# Reading a Binder Interface on a Bacterial Elongation Factor, One Replacement at a Time

The target is a transcription elongation factor from Flavobacteriia, possibly just one domain of it. Proteins of this class help RNA polymerase keep moving along a gene.

Target sequence: MLKINVVNKCEEVIQGSINRYKERVQELSDSLADNDASNDAEDDDGSGELMADFERYNNLKDEHEKLKRAFENISYGSGKTAVTEGALVSTDTNVFLISVSLGELTTDEGDKCFVISSNAPIYEAMKGLTTGDSFTFNGVTRRIIQIN

The binder is a minibinder of 93 residues, and this is where it begins.

Starting binder sequence: MSKLVKFIAPPLILQDENGEELSFYLAKEDGKPVMYVYDDEEKYLGDITFRQEGNEIEVEVNDDMKSAISEETVEKAKEMFELQFGEDVEIKN

Here is the predicted structure of the unmutated complex.
């Protein structure tokens, strides 16, 4: 598993989400403008629903943009030898990237990686460890095979 | 079925078995953690409720979204919830 492929996939997923929410926000903004321009006799009830949807999707967009900024503030450079922020941690069971909270990603090459933040309880169980160390979380013991 | 909900954490993003991206937003509803689930077209698919049973977290999926989200995808969401949020979310009766 190449670290750069995991990091690139993270960026792709985050940006893709932002782009989709931006498109939805733009569609709702256009609907609000069309509703006003029509000069229909309707009350603001239809505009009220559009505005509520606009606010909801705009909040979702803002949360994803915050996630992107947090992702960009992490150093993913080579030379990681301990479990720290920005490390790719390969265990005998699964692989973790210490980054932001994204979930499980599959790279274009088919590699699976859990992308977790440094606030995650499982990171507390493994932080500072090195290759060959073991840690236990929720009754499962994992051994660190490689750190990149 | 959606209502205005304040999300309390950044979303989890998972790819389902078909490669479709799903976004899972954590909120609290009546003191219980709930994940609101959206597809990559921002369509609301439903919600997942979490309940603590001893040292394990069990999940409930409402009947309306059973065909929208596979059991495998729900299990992945539970796993990520436990890894990322386990101690930070309280389950209340």
């Amino acid at each position: 598993m190449l670290k750069i492929n995991v990091v690139n996939k993270c960026e792709e997923v985050i940006q893709g989400s932002i782009n989709r929410y931006k498109e939805r926000v733009q569609e709702l903004s256009d609907s609000l403008a069309d509703n006003d321009a029509s000069n229909d006799a309707e009350d603001d009830d239809g505009s009220g629903e559009l505005m509520a949807d606009f606010e909801r999707y705009n909040n979702l967009k803002d949360e994803h943009e915050k996630l992107k900024r947090a992702f960009e503030n992490i150093s993913y450079g080579s030379g990681k030898t301990a479990v720290t922020e920005g490390a790719l941690v390969s265990t005998d069971t699964n692989v973790f990237l210490i980054s932001v909270s994204l979930g499980e990603l599959t790279t274009d090459e088919g590699d699976k990686c859990f992308v977790i933040s440094s606030n995650a309880p499982i990171y507390e169980a493994m932080k500072g460890l090195t290759t060959g160390d073991s840690f236990t979380f929720n009754g499962v013991t994992r051994r660190i095979i490689q750190i990149n | 079925m959606s209502k205005l909900v304040k999300f309390i954490a950044p979303p989890l993003i998972l790819q389902d078995e078909n490669g479709e991206e799903l976004s899972f937003y954590l909120a609290k509803e009546d003191g219980k953690p709930v994940m609101y689930v959206y597809d990559d077209e921002e369509k609301y698919l439903g919600d997942i409720t979490f309940r603590q049973e001893g040292n394990e977290i069990e999940v409930e999926v409402n009947d309306d979204m059973k065909s929208a989200i596979s059991e495998e995808t729900v299990e992945k969401a539970k796993e990520m919830f436990e890894l990322q949020f386990g101690e930070d979310v309280e389950i209340k009766n």

The site has two characters. On the target's helices, Arg20 and Arg24 bring positive charge, with Tyr21, Tyr57, Leu60 and His64 nearby. On its strands and the loops between them, Phe96, Phe114, Ile122 and Phe137 offer a greasy surface, bordered by polar groups such as Ser101, Glu104 and Ser117. The binder meets the site with loops, its first two strands and a long helix.

Each variant below is compared with the template, meaning the best design so far. Structures and changes in binding alike are computed, not measured.

## E42D

Position 42 lies in a binder loop beside the target's helices. In the starting design, Glu42 rests against the target's Tyr21. The replacement, aspartate, keeps the negative charge but is one carbon shorter.

E42D in the binder is expected to raise affinity for the target, and by a large margin. The variant becomes the template. Asp42 now forms salt bridges with Arg20 and Arg24 and touches Tyr57, while the binder's Glu21 gives up its own salt bridge with Arg20. Since both residues are acids, the likely benefit is that the shorter one places its charge better between the two arginines.

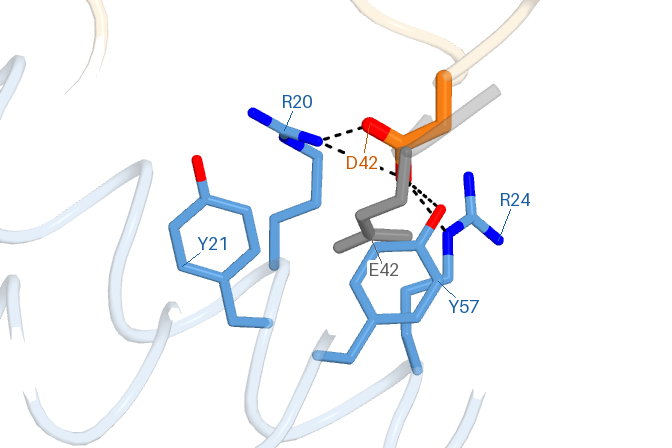
Close-up of E42D, with the old side chain in gray, the new one in orange, and the target's Arg20, Tyr21, Arg24 and Tyr57 in blue. Each close-up shows one of several predicted models, with close polar atoms joined by dashes; only those that persist from model to model count as bonds in the text.

## L83F

Leu83 sits on the binder's helix, facing the target's greasy patch, where it touches Phe96, Phe114, Ile122 and Phe137. Phenylalanine is also hydrophobic, but larger and aromatic.

With L83F, the binder is predicted to hold the target more firmly, a plain gain, and the replacement is carried forward. Phe83 keeps all four contacts, adds Arg142, and gains a backbone-to-backbone hydrogen bond with Ile122. The fuller contact and the added bond probably both contribute.

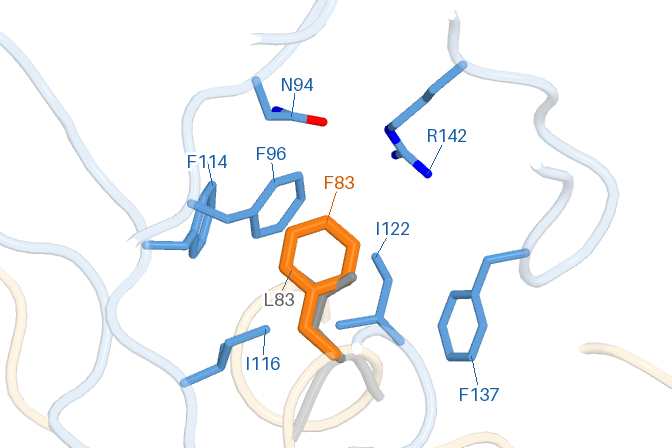
Close-up of L83F, with the target's Asn94, Phe96, Phe114, Ile116, Ile122, Phe137 and Arg142.

## E41Q

Glu41 is next door to Asp42 in the same loop, but makes only slight contact with the target's Arg24. Glutamine is nearly the same size and has no charge.

Applied to this binder, E41Q is predicted to be neutral for binding the target, so the template stays as it was. Gln41 grazes Arg24 just as lightly. A charge held this loosely probably contributes little, especially with Asp42 already engaging the arginine.

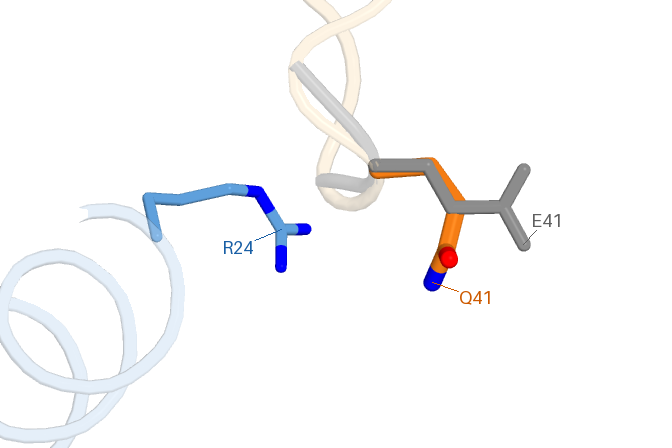
Close-up of E41Q, with the target's Arg24.

## I13V, L14A and M65E

Three replacements arrive together. Ile13, on the binder's first strand, shares backbone hydrogen bonds with the target's Leu102 and Glu104. Leu14 beside it only brushes Glu104, and Met65, in a loop, has no steady contact with the target. Valine trims position 13, alanine shrinks position 14, and glutamate puts a charge at position 65.

Placed together in the template, I13V, L14A and M65E are predicted to shift binding favorably, a plain gain, and all three are carried forward. The binder's Val13 keeps both backbone partners and now packs against the target's own Val13. Ala14 still only brushes Glu104, and Glu65 still touches nothing. The contacts don't show which replacement matters, and no variant separates them.

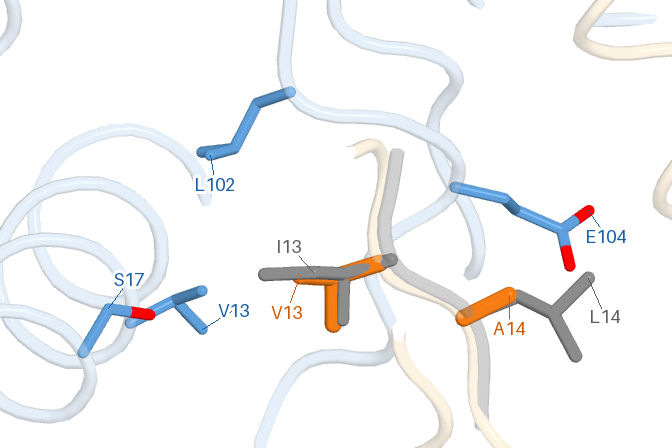
Close-up of I13V and L14A, with the target's Val13, Ser17, Leu102 and Glu104.

## E58V

Glu58 is on the binder's fifth strand and has no steady contact with the target. Valine swaps its charge for a small greasy side chain.

The predicted verdict on binding for E58V in the binder is steady, and the template is unchanged. Val58 finds no target contact either, which fits a position outside the interface.

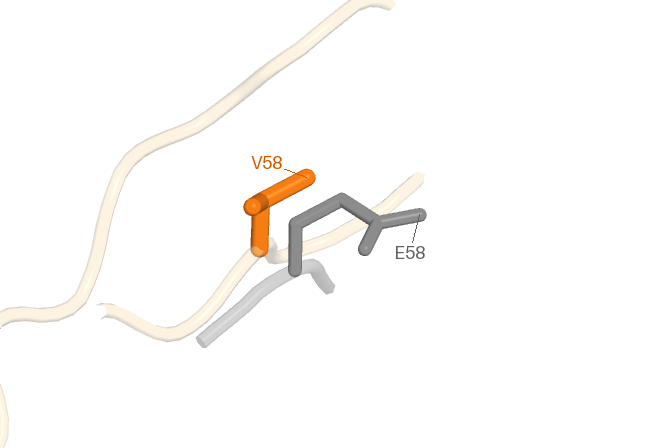
Close-up of E58V, where no target residue is close enough to be drawn.

## E82Q

Glu82 neighbors Phe83 on the helix, but makes only light contact with the target's Pro121, Phe137 and Asn138. Glutamine removes the charge and keeps the approximate shape.

The E82Q variant's affinity for the target is predicted to be maintained, and the template stands. The same faint contacts remain, and none of those three target residues carries a charge that would miss the glutamate.

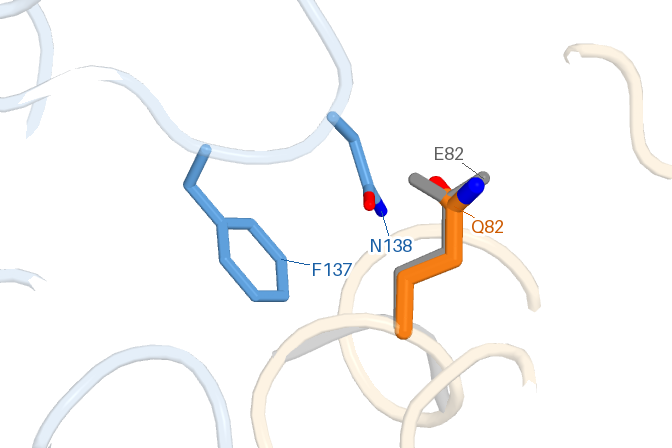
Close-up of E82Q, with the target's Phe137 and Asn138.

## Q15Y, S67D and E82Q

This variant repeats E82Q and adds two more replacements. Gln15, on the first strand, packs against the target's Thr106, while Ser67, in a loop, has no steady target contact. Tyrosine brings an aromatic ring to position 15, and aspartate brings a charge to position 67.

Together, Q15Y, S67D and E82Q are expected to leave affinity for the target intact, so none is carried forward. Tyr15 moves its packing from Thr106 to Lys9 and Leu105, and the binder's Lys76 loses its packing on Glu104. Gains and losses may offset each other, though the combination can't say what each replacement does alone.

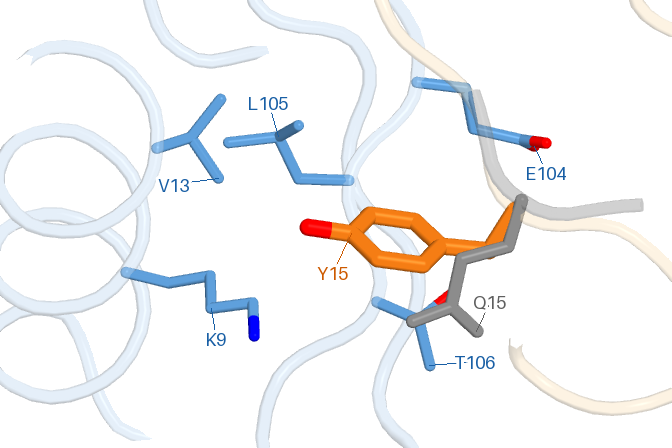
Close-up of Q15Y, with the target's Lys9, Val13, Glu104, Leu105 and Thr106.

## L12F

Leu12, on the first strand, packs against the target's Ser101, Leu102 and Gly103. Phenylalanine offers a bulkier hydrophobic side chain.

With L12F, the binder is predicted to hold the target less firmly, and the template keeps its leucine. Phe12 still packs on Leu102 and Gly103 but no longer on Ser101. The extra bulk may fit poorly here, though the contacts alone don't settle it: E41Q also costs Leu12 its touch on Ser101, with no predicted penalty.

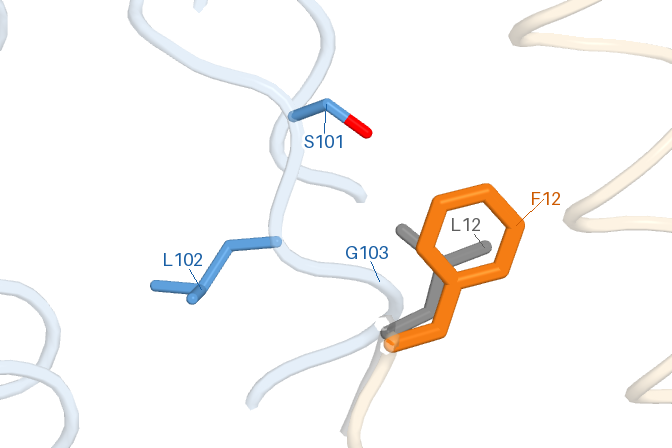
Close-up of L12F, with the target's Ser101, Leu102 and Gly103.

## Q84Y

Gln84, on the helix, is a polar anchor. Its side chain hydrogen-bonds to Ser117, both side chain and backbone, and it packs on Ser101 and Ala120. Tyrosine can still hydrogen-bond, but is larger and aromatic.

Applied to this binder, Q84Y is predicted to be neutral for binding the target, and the template keeps glutamine. Tyr84 gives up Ser117 and hydrogen-bonds instead to the backbone of Gly103 and Val115, packing on both, as well as on Ser101 and Ile116. One set of polar and packing contacts seems to stand in for the other.

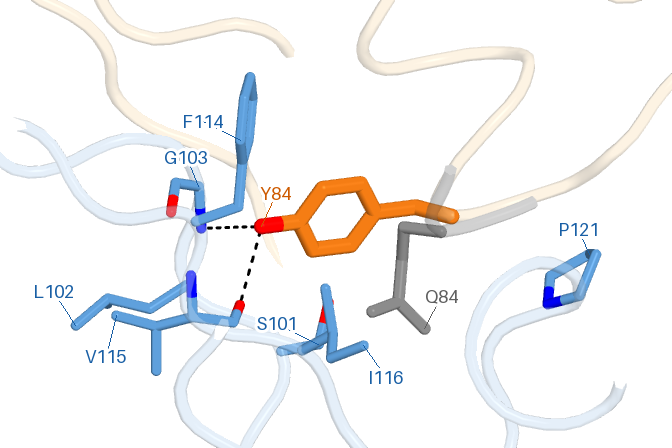
Close-up of Q84Y, with the target's Ser101, Leu102, Gly103, Phe114, Val115, Ile116 and Pro121.

## F83V

This returns to the greasy patch. Phe83 touches the target's Phe96, Phe114, Ile122, Phe137 and Arg142, and shares a backbone hydrogen bond with Ile122. Valine is still hydrophobic, but much smaller.

F83V, when placed in the template, is predicted to shift binding unfavorably, and phenylalanine stays. Val83 still reaches Phe96, Phe114 and Ile122, but loses Phe137, Arg142 and the backbone bond. The small side chain probably leaves part of the patch uncovered.

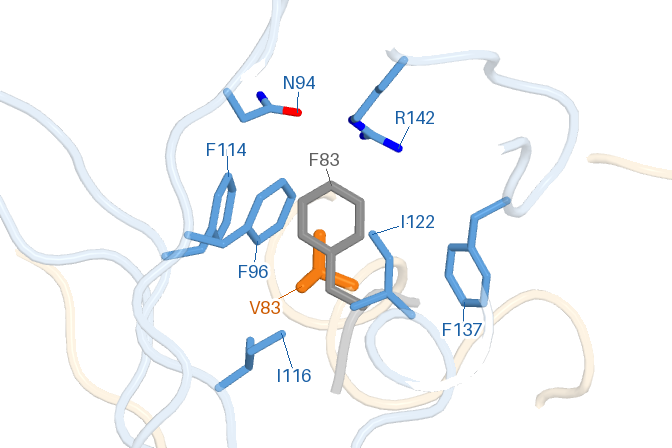
Close-up of F83V, with the target's Asn94, Phe96, Phe114, Ile116, Ile122, Phe137 and Arg142.

## D40Y

Asp40 is in the same loop as Asp42, with only marginal contact with the target's Arg20 and Arg24. Tyrosine trades its charge for a large aromatic ring.

The predicted binding verdict for D40Y in the binder is again steady, and the template is kept. Tyr40 grazes Arg20 alone. Neither the lost charge nor the added ring appears to count for much at this distance.

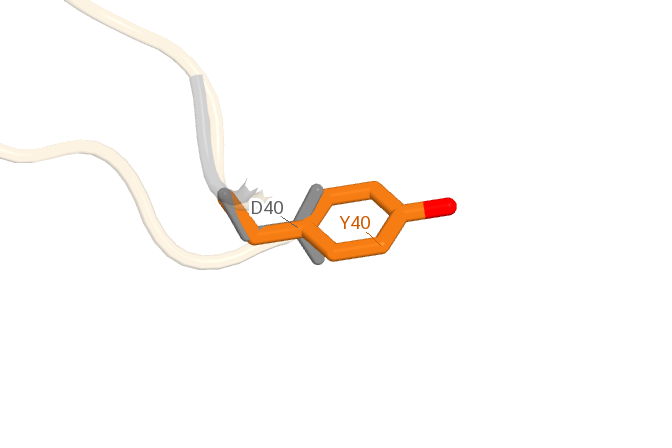
Close-up of D40Y, where no target residue is close enough to be drawn.

## E82M

Position 82 gets another look, this time with methionine, a flexible hydrophobic residue, in place of the lightly touching Glu82.

The E82M variant's affinity is predicted to be maintained, and the template does not change. Met82 does pack on the target's Phe137 and Asn138, so contact increases without a predicted gain. The contacts don't explain why.

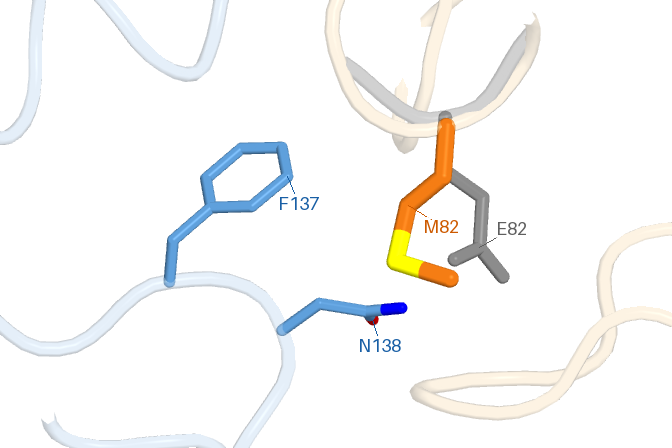
Close-up of E82M, with the target's Phe137 and Asn138.

## E41T

At position 41, threonine now replaces the glutamate that lightly touches Arg24. It is shorter and uncharged.

E41T in the binder is expected to leave affinity for the target intact, so glutamate remains. Thr41 makes the same slight contact with Arg24, in keeping with the glutamine result.

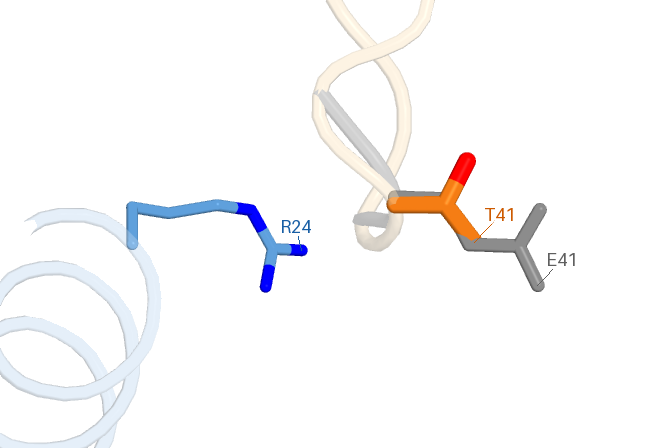
Close-up of E41T, with the target's Arg24.

## F83M

Methionine now takes the place of Phe83 and its contacts across the greasy patch. It is longer than valine and more flexible than phenylalanine, but has no ring.

With F83M, the binder is predicted to hold the target just as firmly, and the template keeps phenylalanine. Met83 loses Phe137 and Arg142, as valine did, but retains the backbone bond with Ile122. That bond may help explain why methionine is tolerated where valine is not.

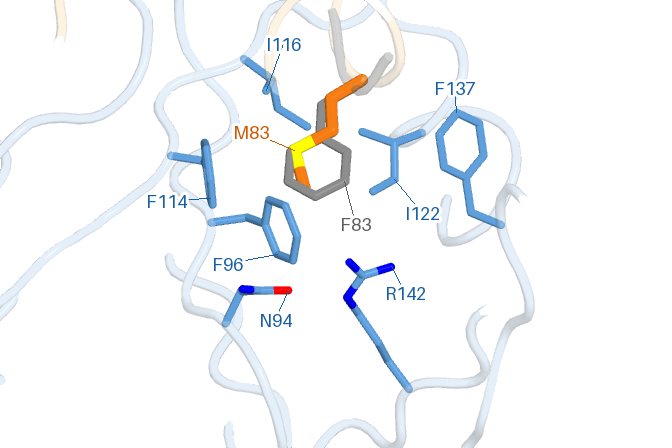
Close-up of F83M, with the target's Asn94, Phe96, Phe114, Ile116, Ile122, Phe137 and Arg142.

## K92L

Lys92 is near the end of the binder, in a loop, and scarcely meets the target's Asn119. Leucine removes its positive charge.

Applied to this binder, K92L is predicted to be neutral for binding the target, and lysine stays. Leu92 has no steady target contact, so there was little to lose.

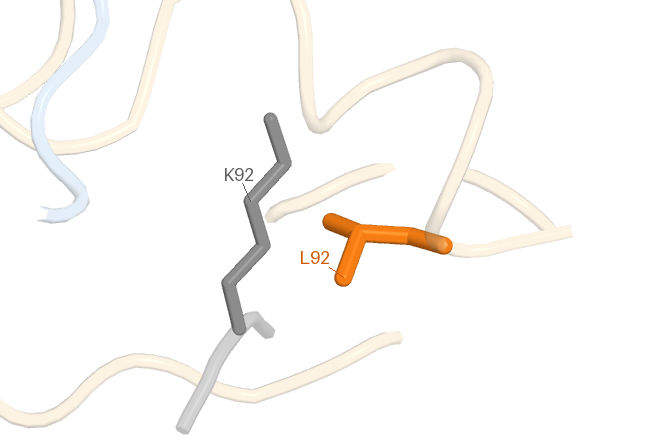
Close-up of K92L, with the old binder laid onto the new pose and no target residue close enough to be drawn.

## P11L

Pro11, in the loop before the first strand, packs on the target's His64. Leucine is also hydrophobic, but without proline's rigid ring.

P11L, when placed in the template, is predicted to leave binding where it was, and proline is kept. Leu11 still packs on His64 and adds a hydrogen bond to it from its backbone, while the backbones of the binder's Lys3 and Val5 lose theirs to Arg56. That exchange may be why the change roughly evens out.

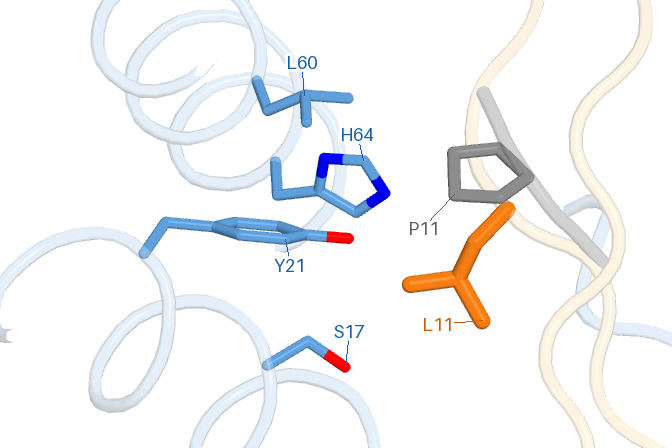
Close-up of P11L, with the target's Ser17, Tyr21, Leu60 and His64.

## The best design

The best design overall is the variant that introduced I13V, L14A and M65E on top of E42D and L83F. Its predicted binding is far better than that of the starting binder.

Final binder sequence: MSKLVKFIAPPLVAQDENGEELSFYLAKEDGKPVMYVYDDEDKYLGDITFRQEGNEIEVEVNDDEKSAISEETVEKAKEMFEFQFGEDVEIKN

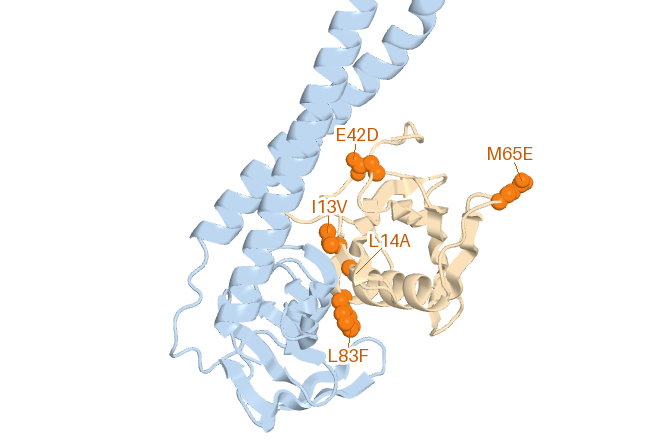
The whole final complex, with the target in pale blue, the binder in pale orange, and side chains that differ from the start as orange spheres.

## What this target wants from a binder

Facing the target's Arg20 and Arg24, the predictions favor a short acid at position 42, where aspartate does far better than glutamate. Charge at the loosely touching positions 40 and 41 seems dispensable.

Against the patch formed by Phe96, Phe114 and Ile122, they favor a sizable hydrophobic residue at position 83. Phenylalanine beats leucine and valine, while methionine matches it.

Along the first strand, the predictions favor leucine over phenylalanine at position 12. Valine at 13 and alanine at 14 belong to a successful set, but their separate shares, and that of glutamate at 65, are unknown. Position 84 suits a side chain that can both hydrogen-bond and pack, whether glutamine or tyrosine, and position 11 accepts proline or leucine against His64.

What to avoid is extra bulk at 12 and a small side chain at 83. Changes at the edges, such as 58, 82 and 92, are predicted to bring little, even when they add contact.